Our target is an AMP-dependent synthetase/ligase domain-containing protein from Alphaproteobacteria, possibly just one domain of it. The site spans a helical surface with charged and nonpolar side chains, together with neighboring loops.

Here is the target sequence: MEGFLTLEPEIAQAMAYGDKRPHLVAVVVPDAEYAMDWAEANGKPKNFAKLLADPHFEDMIRAAVNRVNAKLSNIEKVRRFLIADAPFTVDNGLMTPTLKVKRHKIIDIYGERLEGLY

We start from this two-helix minibinder: SEEARREELAMIDRVIAVRRSFIRHLERFLRGAKSDGAPPAEVAYARAILATLKAKLRRMEERRERVLRQ

A model of the two together, with the target as the first chain:
């Protein structure tokens, strides 16, 4: 699931959540170059915090998630998502040195919000 | 505007910093991979990601220069 999300040009990083649930939710990190190009094309500020507050920016990310969902079974679909406040990095403790996400660390930060998506 | 340009440069600089950090970590992993006996598939994956990150870093550095010239 996460690999399919990050193949989309809009999404740089993702973590899927909801093992043993009827569907998944996710935290996603937008691709910064795509976000800047999108902001230019749509007359929006090239400012991440402002883009996160823009429902049109969220709709753009949702379109990417929907393309991935179209390829997957119902239990594999990401029905709802949140956009992360910052990228996952080695330095902030959310990735390993080989650039794998640290699932439990991401859940420590986003788990309550991810549960709220159900 | 001056604020719009400042906002874009700040976003660019944050991306550059993150990409440089990822590159440093992958280069460290690859330097130790032979002596540590890292699986060949993991090494190949890290080399591919490193090449992609270096290309992305270069593009973002070029974007930074274009914004500064405006």
């Amino acid at each position: 699931m996460e690999g399919f999300l990050t193949l989309e040009p809009e999404i740089a990083q993702a973590m899927a959540y909801g093992d043993k649930r009827p569907h998944l939710v996710a935290v996603v990190v937008p691709d910064a170059e795509y976000a800047m190009d999108w902001a230019e094309a749509n007359g929006k500020p090239k400012n991440f915090a402002k883009l996160l507050a823009d429902p049109h920016f969220e709709d753009m990310i949702r379109a990417a998630v929907n393309r991935v969902n179209a390829k997957l079974s119902n239990i594999e679909k990401v029905r709802r998502f949140l956009i992360a406040d910052a990228p996952f990095t080695v330095d902030n403790g959310l990735m390993t040195p080989t650039l794998k996400v640290k699932r439990h660390k991401i859940i420590d930060i986003y788990g309550e919000r991810l549960e709220g998506l159900y | 505007s001056e604020e719009a340009r400042r906002e874009e440069l700040a976003m660019i600089d944050r991306v550059i910093a993150v990409r440089r950090s990822f590159i440093r970590h992958l280069e460290r992993f690859l330097r130790g991979a032979k002596s540590d006996g890292a699986p060949p598939a993991e090494v190949a994956y890290a080399r591919a990601i490193l090449a992609t990150l270096k290309a992305k870093l270069r593009r973002m550095e070029e974007r930074r220069e274009r914004v500064l010239r405006q």

Every structure and binding outcome you will meet is a computed prediction, and none comes from an assay. Each design makes replacements in the binder and is compared with the current lead, initially the starting sequence.

We begin with methionine 11 to phenylalanine, arginine 24 to aspartate and phenylalanine 29 to tyrosine, which together are computed to be neutral. On the first helix, Phe11 lies against the target's Met36, Lys46, Asn47 and Phe48, just as methionine does, and Tyr29 keeps the contact with target Thr98. Position 24 gives up only a glancing touch on target Asp91. The starting sequence stays.

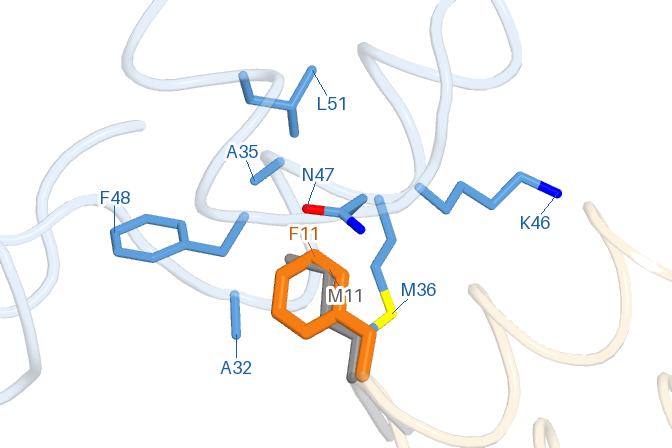
Methionine 11 to phenylalanine near target Met36, Lys46, Asn47 and Phe48, with the old side chain gray, the new one orange and target residues blue. Each close-up shows one of several predicted models, with close polar atoms joined by dashes; a bond that most other predictions lack is treated as absent in the text.

Arginine 19 to tyrosine with lysine 34 to proline is computed to be favorable. Position 19 trades a salt bridge to target Glu33 for a light brush against Ala32 and Glu33, while position 34 has no lasting contact either way. On the second helix, the binder's Lys56 gains a salt bridge to target Asp31. That may contribute, but we cannot divide the credit between the replacements. Both go into the new current lead.

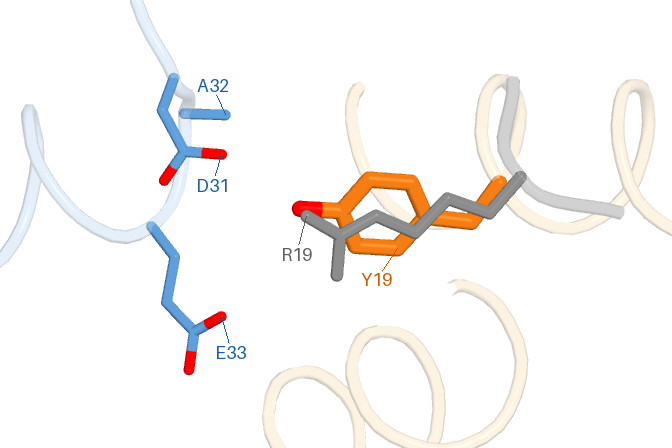
Arginine 19 to tyrosine, with target Asp31, Ala32 and Glu33.

Next come glutamate 42 to tyrosine and lysine 56 to histidine, a pair computed to be unfavorable. Glu42 only grazes the target, whereas Tyr42 rests on target Thr98 and hydrogen bonds to it. But His56, shorter than lysine and mostly uncharged, loses the salt bridges to target Asp31 and Glu33, which plausibly outweighs that gain.

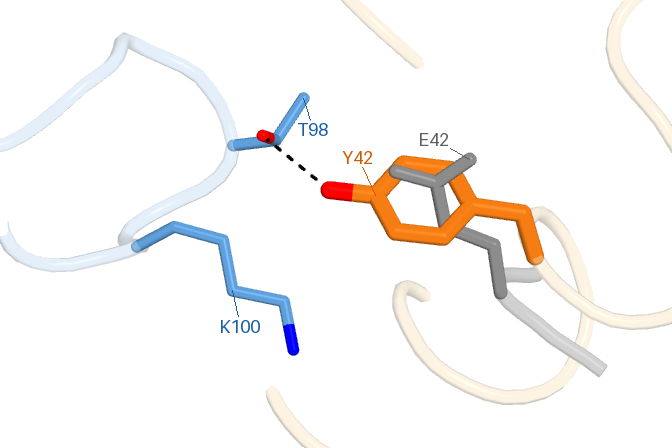
Glutamate 42 to tyrosine beside target Thr98 and Lys100.

The design combining glutamate 7 to leucine, phenylalanine 29 to leucine and glutamate 42 to aspartate is computed to be unfavorable. Glu7 hydrogen bonds to target Asn47 and pairs with Lys50, and leucine can do neither, a likely cost. Leu29 still meets target Thr98, Asp42 makes no steady contact, and the binder's His25 slips off target Pro97.

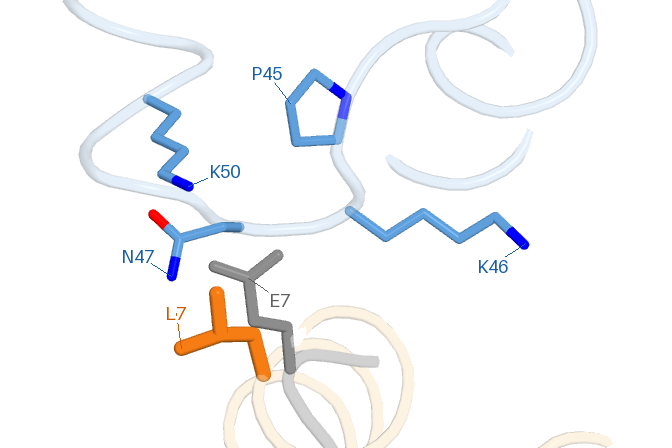
Glutamate 7 to leucine, with target Lys46, Asn47 and Lys50.

Now take glutamate 8 to arginine and glutamate 42 to tryptophan. The result is computed to be strongly unfavorable. Glu8 forms a salt bridge with target Lys46, so arginine puts a positive charge beside another, probably turning attraction into repulsion. Trp42 finds no stable partner, and the binder's Val18 loses its contact with target Thr89.

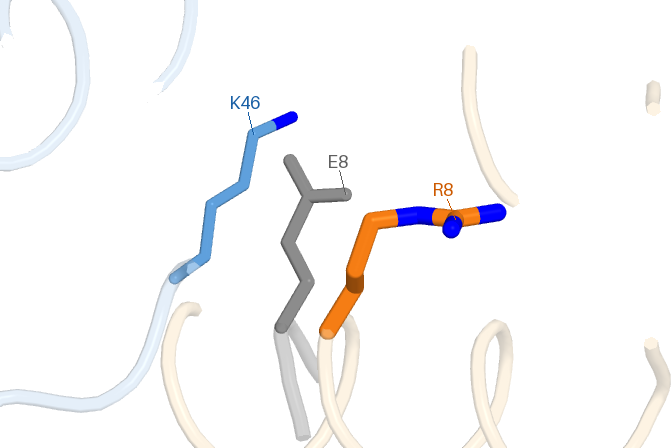
Glutamate 8 to arginine next to target Lys46.

Glutamate 8 to isoleucine with leucine 26 to glutamate is also computed to be strongly unfavorable. No reliable bound arrangement emerges, so we can only reason from the old contacts. Isoleucine cannot form the salt bridge to target Lys46, and glutamate brings a charge to where Leu26 nestles against target Thr98 and Leu99. Either could be damaging.

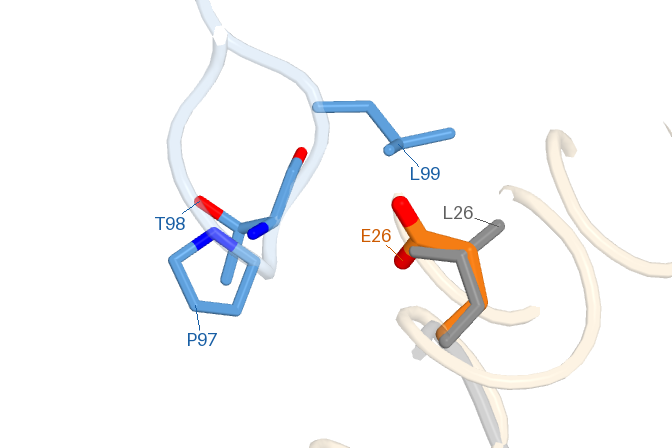
Leucine 26 to glutamate, overlaid on the earlier design's pose, with target Pro97, Thr98 and Leu99.

With phenylalanine 22 to asparagine, isoleucine 49 to leucine and lysine 54 to arginine, the change is computed to be neutral. Phe22 covers the target's Thr89, Met95 and Leu99, and the smaller asparagine retains only Leu99. Leu49 moves into closer contact with that same leucine, perhaps compensating, while position 54 stays out of the interface. We keep the current lead.

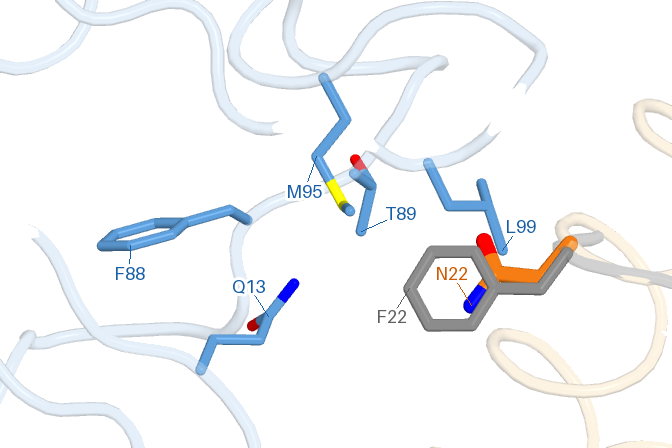
Phenylalanine 22 to asparagine, with target Thr89, Met95 and Leu99.

Isoleucine 49 to leucine returns alongside arginine 63 to phenylalanine, and this design is computed to be unfavorable. Leu49 again meets target Leu99. Arg63 lies along target Met36 and forms a salt bridge with Asp37, whereas phenylalanine loses the bridge and hardly reaches the methionine. Since Leu49 also appears in a neutral design, suspicion falls on position 63.

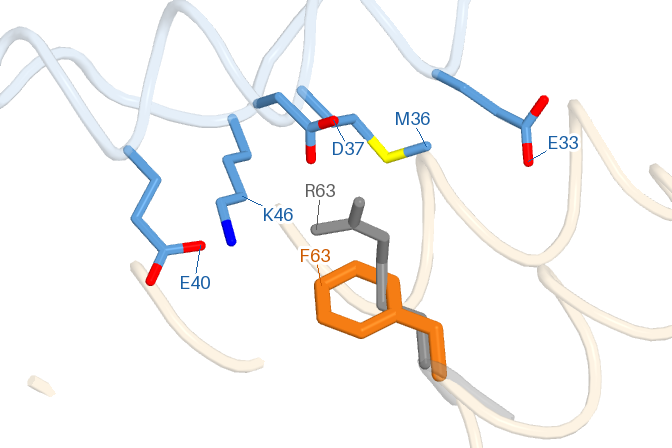
Arginine 63 to phenylalanine near target Met36, Asp37 and Lys46.

What about methionine 11 to tyrosine and phenylalanine 29 to glutamine? Together they are computed to be neutral, leaving the current lead in place. Tyr11 keeps methionine's partners on the target, and Gln29 still leans on target Thr98. Both positions seem to accept different side chains that preserve the packing.

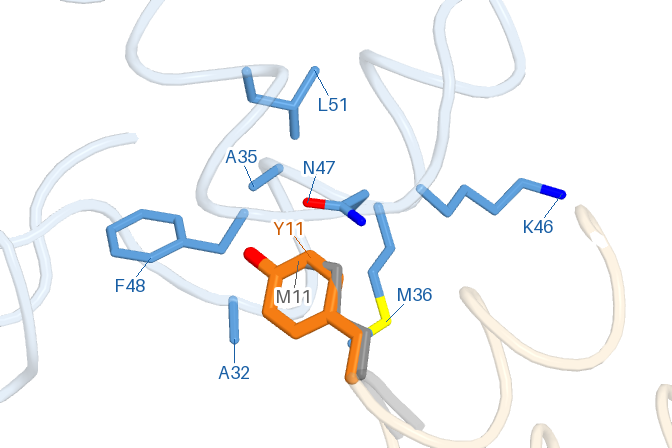
Methionine 11 to tyrosine among target Met36, Lys46, Asn47 and Phe48.

Glutamate 8 to leucine, glutamate 42 to phenylalanine and leucine 53 to phenylalanine are computed to be unfavorable as a set. Leu8 still touches target Lys46 but has no charge to pair with it. Phe42 settles against target Thr98, and position 53 loses its faint contact with Leu99. Added packing, here and elsewhere, apparently does not make up for the missing salt bridge.

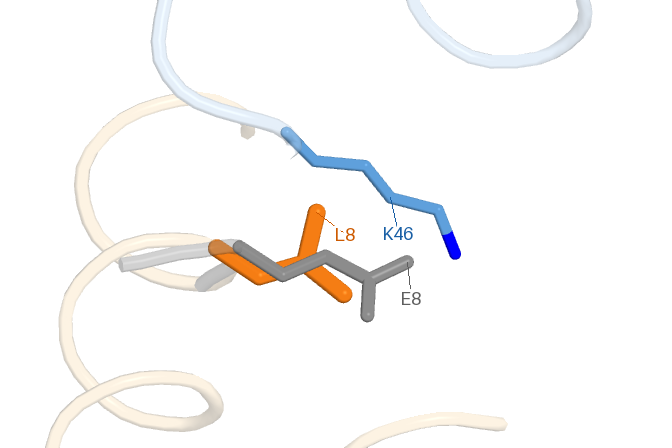
Glutamate 8 to leucine beside target Lys46.

For glutamate 7 to aspartate with glutamate 8 to arginine, the outcome is computed to be unfavorable. Asp7 keeps the hydrogen bond to target Asn47 but loses the salt bridge to Lys50, presumably because it is a carbon shorter. Arg8 once more faces the like charge of target Lys46.

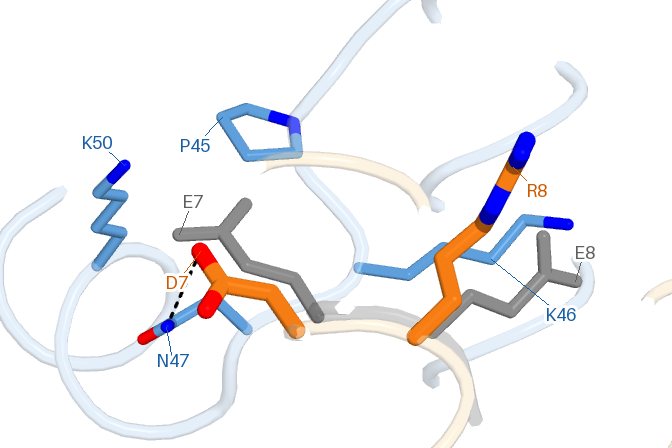
Glutamate 7 to aspartate and glutamate 8 to arginine, with target Lys46, Asn47 and Lys50.

Another design brings together phenylalanine 22 to asparagine, histidine 25 to phenylalanine and serine 35 to arginine. It is computed to be neutral and is not carried forward. Asn22 again keeps only target Leu99, Phe25 covers target Val90 and Pro97 as histidine does, and position 35 makes no regular contact. Asn22 is tolerated here without Leu49, suggesting that the phenyl ring at 22 is dispensable.

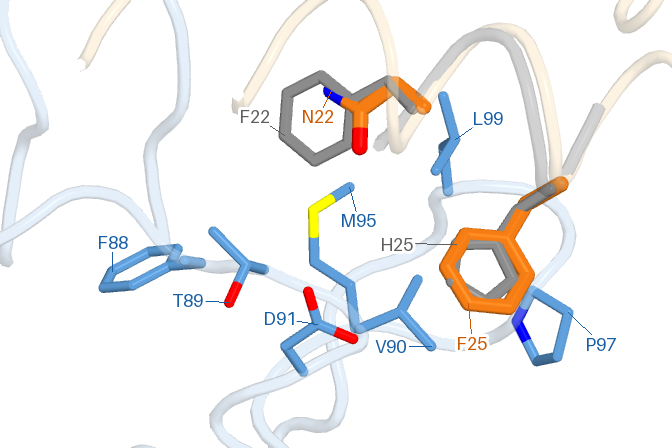
Phenylalanine 22 to asparagine and histidine 25 to phenylalanine, with target Thr89, Val90, Met95, Pro97 and Leu99.

Isoleucine 12 to tryptophan, serine 21 to tyrosine and phenylalanine 29 to serine are jointly computed to be strongly unfavorable, with no dependable pose to inspect. In the current lead, Ile12 skims target Met36, Ser21 hydrogen bonds to target Asp91, and Phe29 rests on target Thr98. The new rings may crowd the interface, and serine at 29 may be too small, but we cannot separate these effects.

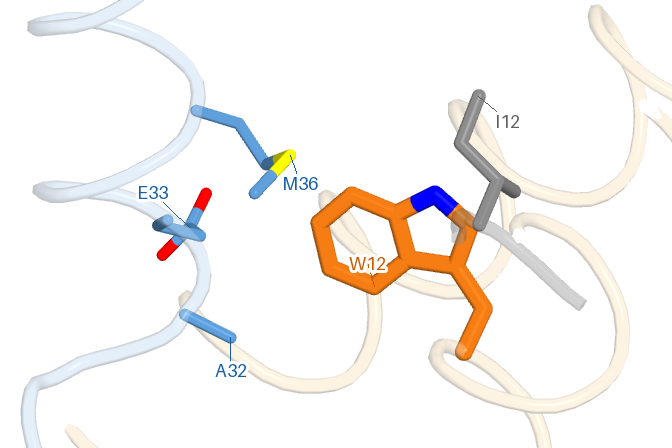
Isoleucine 12 to tryptophan near target Ala32, Glu33 and Met36.

Consider isoleucine 12 to phenylalanine with glutamate 42 to aspartate, which is computed to be strongly unfavorable. Asp42 loses glutamate's slight touch on target Thr98 and Lys100. Phe12 packs against target Met36, yet the binder's Arg63 loses that methionine, Val18 leaves target Thr89, and Glu7 loses its hydrogen bond to target Asn47. A bulky ring at 12 may be nudging the binder out of position.

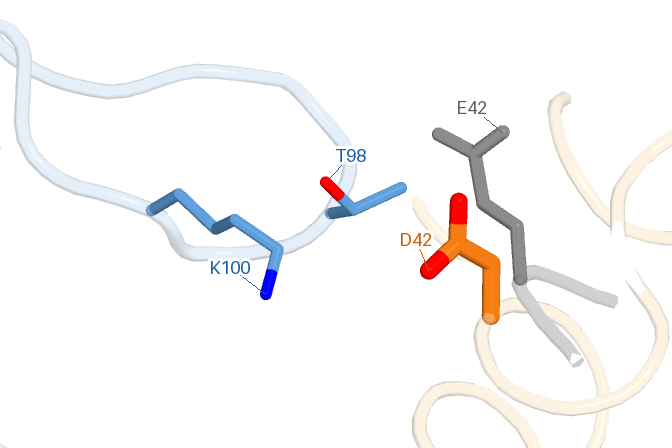
Glutamate 42 to aspartate, with target Thr98 and Lys100.

The combination of valine 15 to alanine, phenylalanine 22 to histidine and tyrosine 45 to arginine is computed to be favorable. Ala15 largely withdraws from target Ala32, which the binder's Met60 now contacts. His22 gives up target Thr89 and Met95, keeps Leu99, and hydrogen bonds to the backbone of Phe88.

Where Tyr45 has no steady partner, Arg45 hydrogen bonds to the target backbone at Thr98 and Leu99 and lies against Lys100, despite their like charges. The binder's Ile12 and Val18 also gain packing on target Met36 and Pro87, respectively. Any of these could help, and all three replacements enter the current lead.

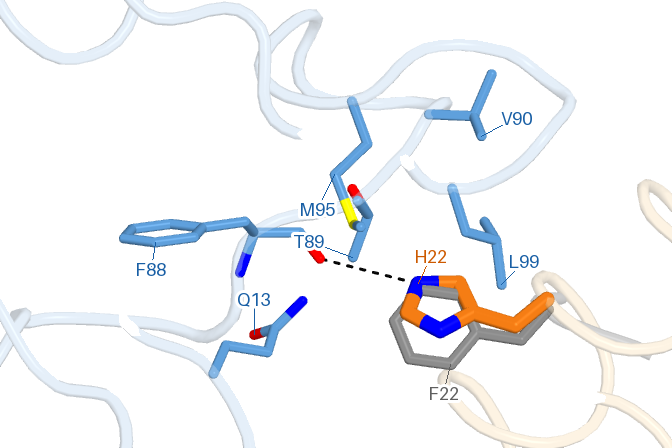
Phenylalanine 22 to histidine, with target Phe88, Thr89, Met95 and Leu99.

From there, arginine 45 to serine with isoleucine 49 to methionine is computed to be neutral. Ser45 loses arginine's contacts, and Met49 only brushes target Thr98 and Leu99. The binder also loses the His22 hydrogen bond and a salt bridge from Glu42 to target Lys100, while its Arg14 gains a hydrogen bond to the backbone of target Asp85. The contacts do not readily explain the tie, which cautions us against crediting Arg45 alone for the earlier gain. The current lead stands.

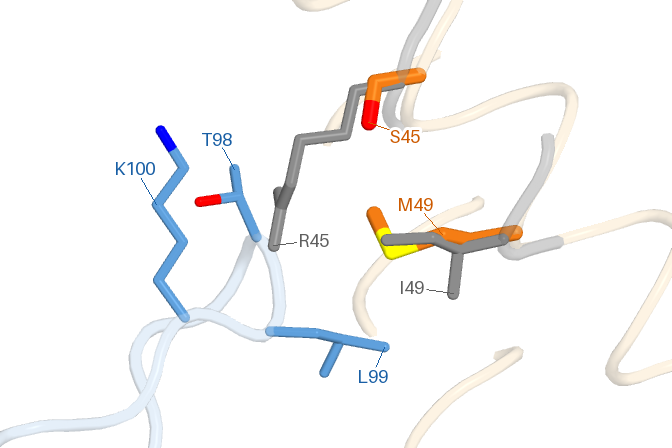
Arginine 45 to serine and isoleucine 49 to methionine beside target Thr98, Leu99 and Lys100.

The best design overall therefore carries Ala15, Tyr19, His22, Pro34 and Arg45. It is predicted to bind better than the start, with a confidently modelled interface.

Its sequence is: SEEARREELAMIDRAIAVYRSHIRHLERFLRGAPSDGAPPAEVARARAILATLKAKLRRMEERRERVLRQ

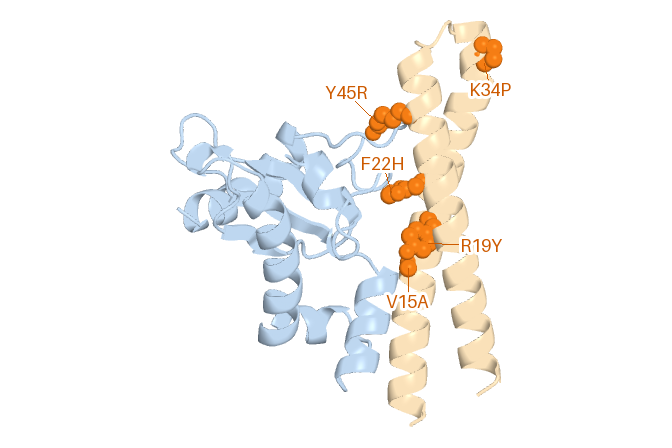
The final complex, with the target pale blue, the binder pale orange and side chains that differ from the start as orange spheres.

So what does this target want? Remembering that replacements always come in groups, the predictions favor matched charges with enough reach: binder glutamates at 7 and 8 for target Lys50 and Lys46, and Lys56, Arg59 and Arg63 for target Asp31, Glu33 and Asp37. They also favor keeping Glu42 near target Lys100, since every design that replaces it fares worse.

For packing, they favor methionine or an aromatic ring at binder position 11, with Ile12 and Met60 against target Met36. Along the target's loops, they support keeping Val18 on Pro87 and Thr89, Ser21 by Asp91, a ring at 25 over Val90 and Pro97, and Leu26 on Thr98 and Leu99. Positions 22 and 29 accept polar or aromatic side chains, and the best design's His22 and Arg45 reach the target backbone, though those bonds appear optional. The predictions argue against large rings at 12, a positive charge at 8, trading the salt bridges at 7, 8, 56 or 63 for uncharged side chains and, more tentatively, a charge at 26.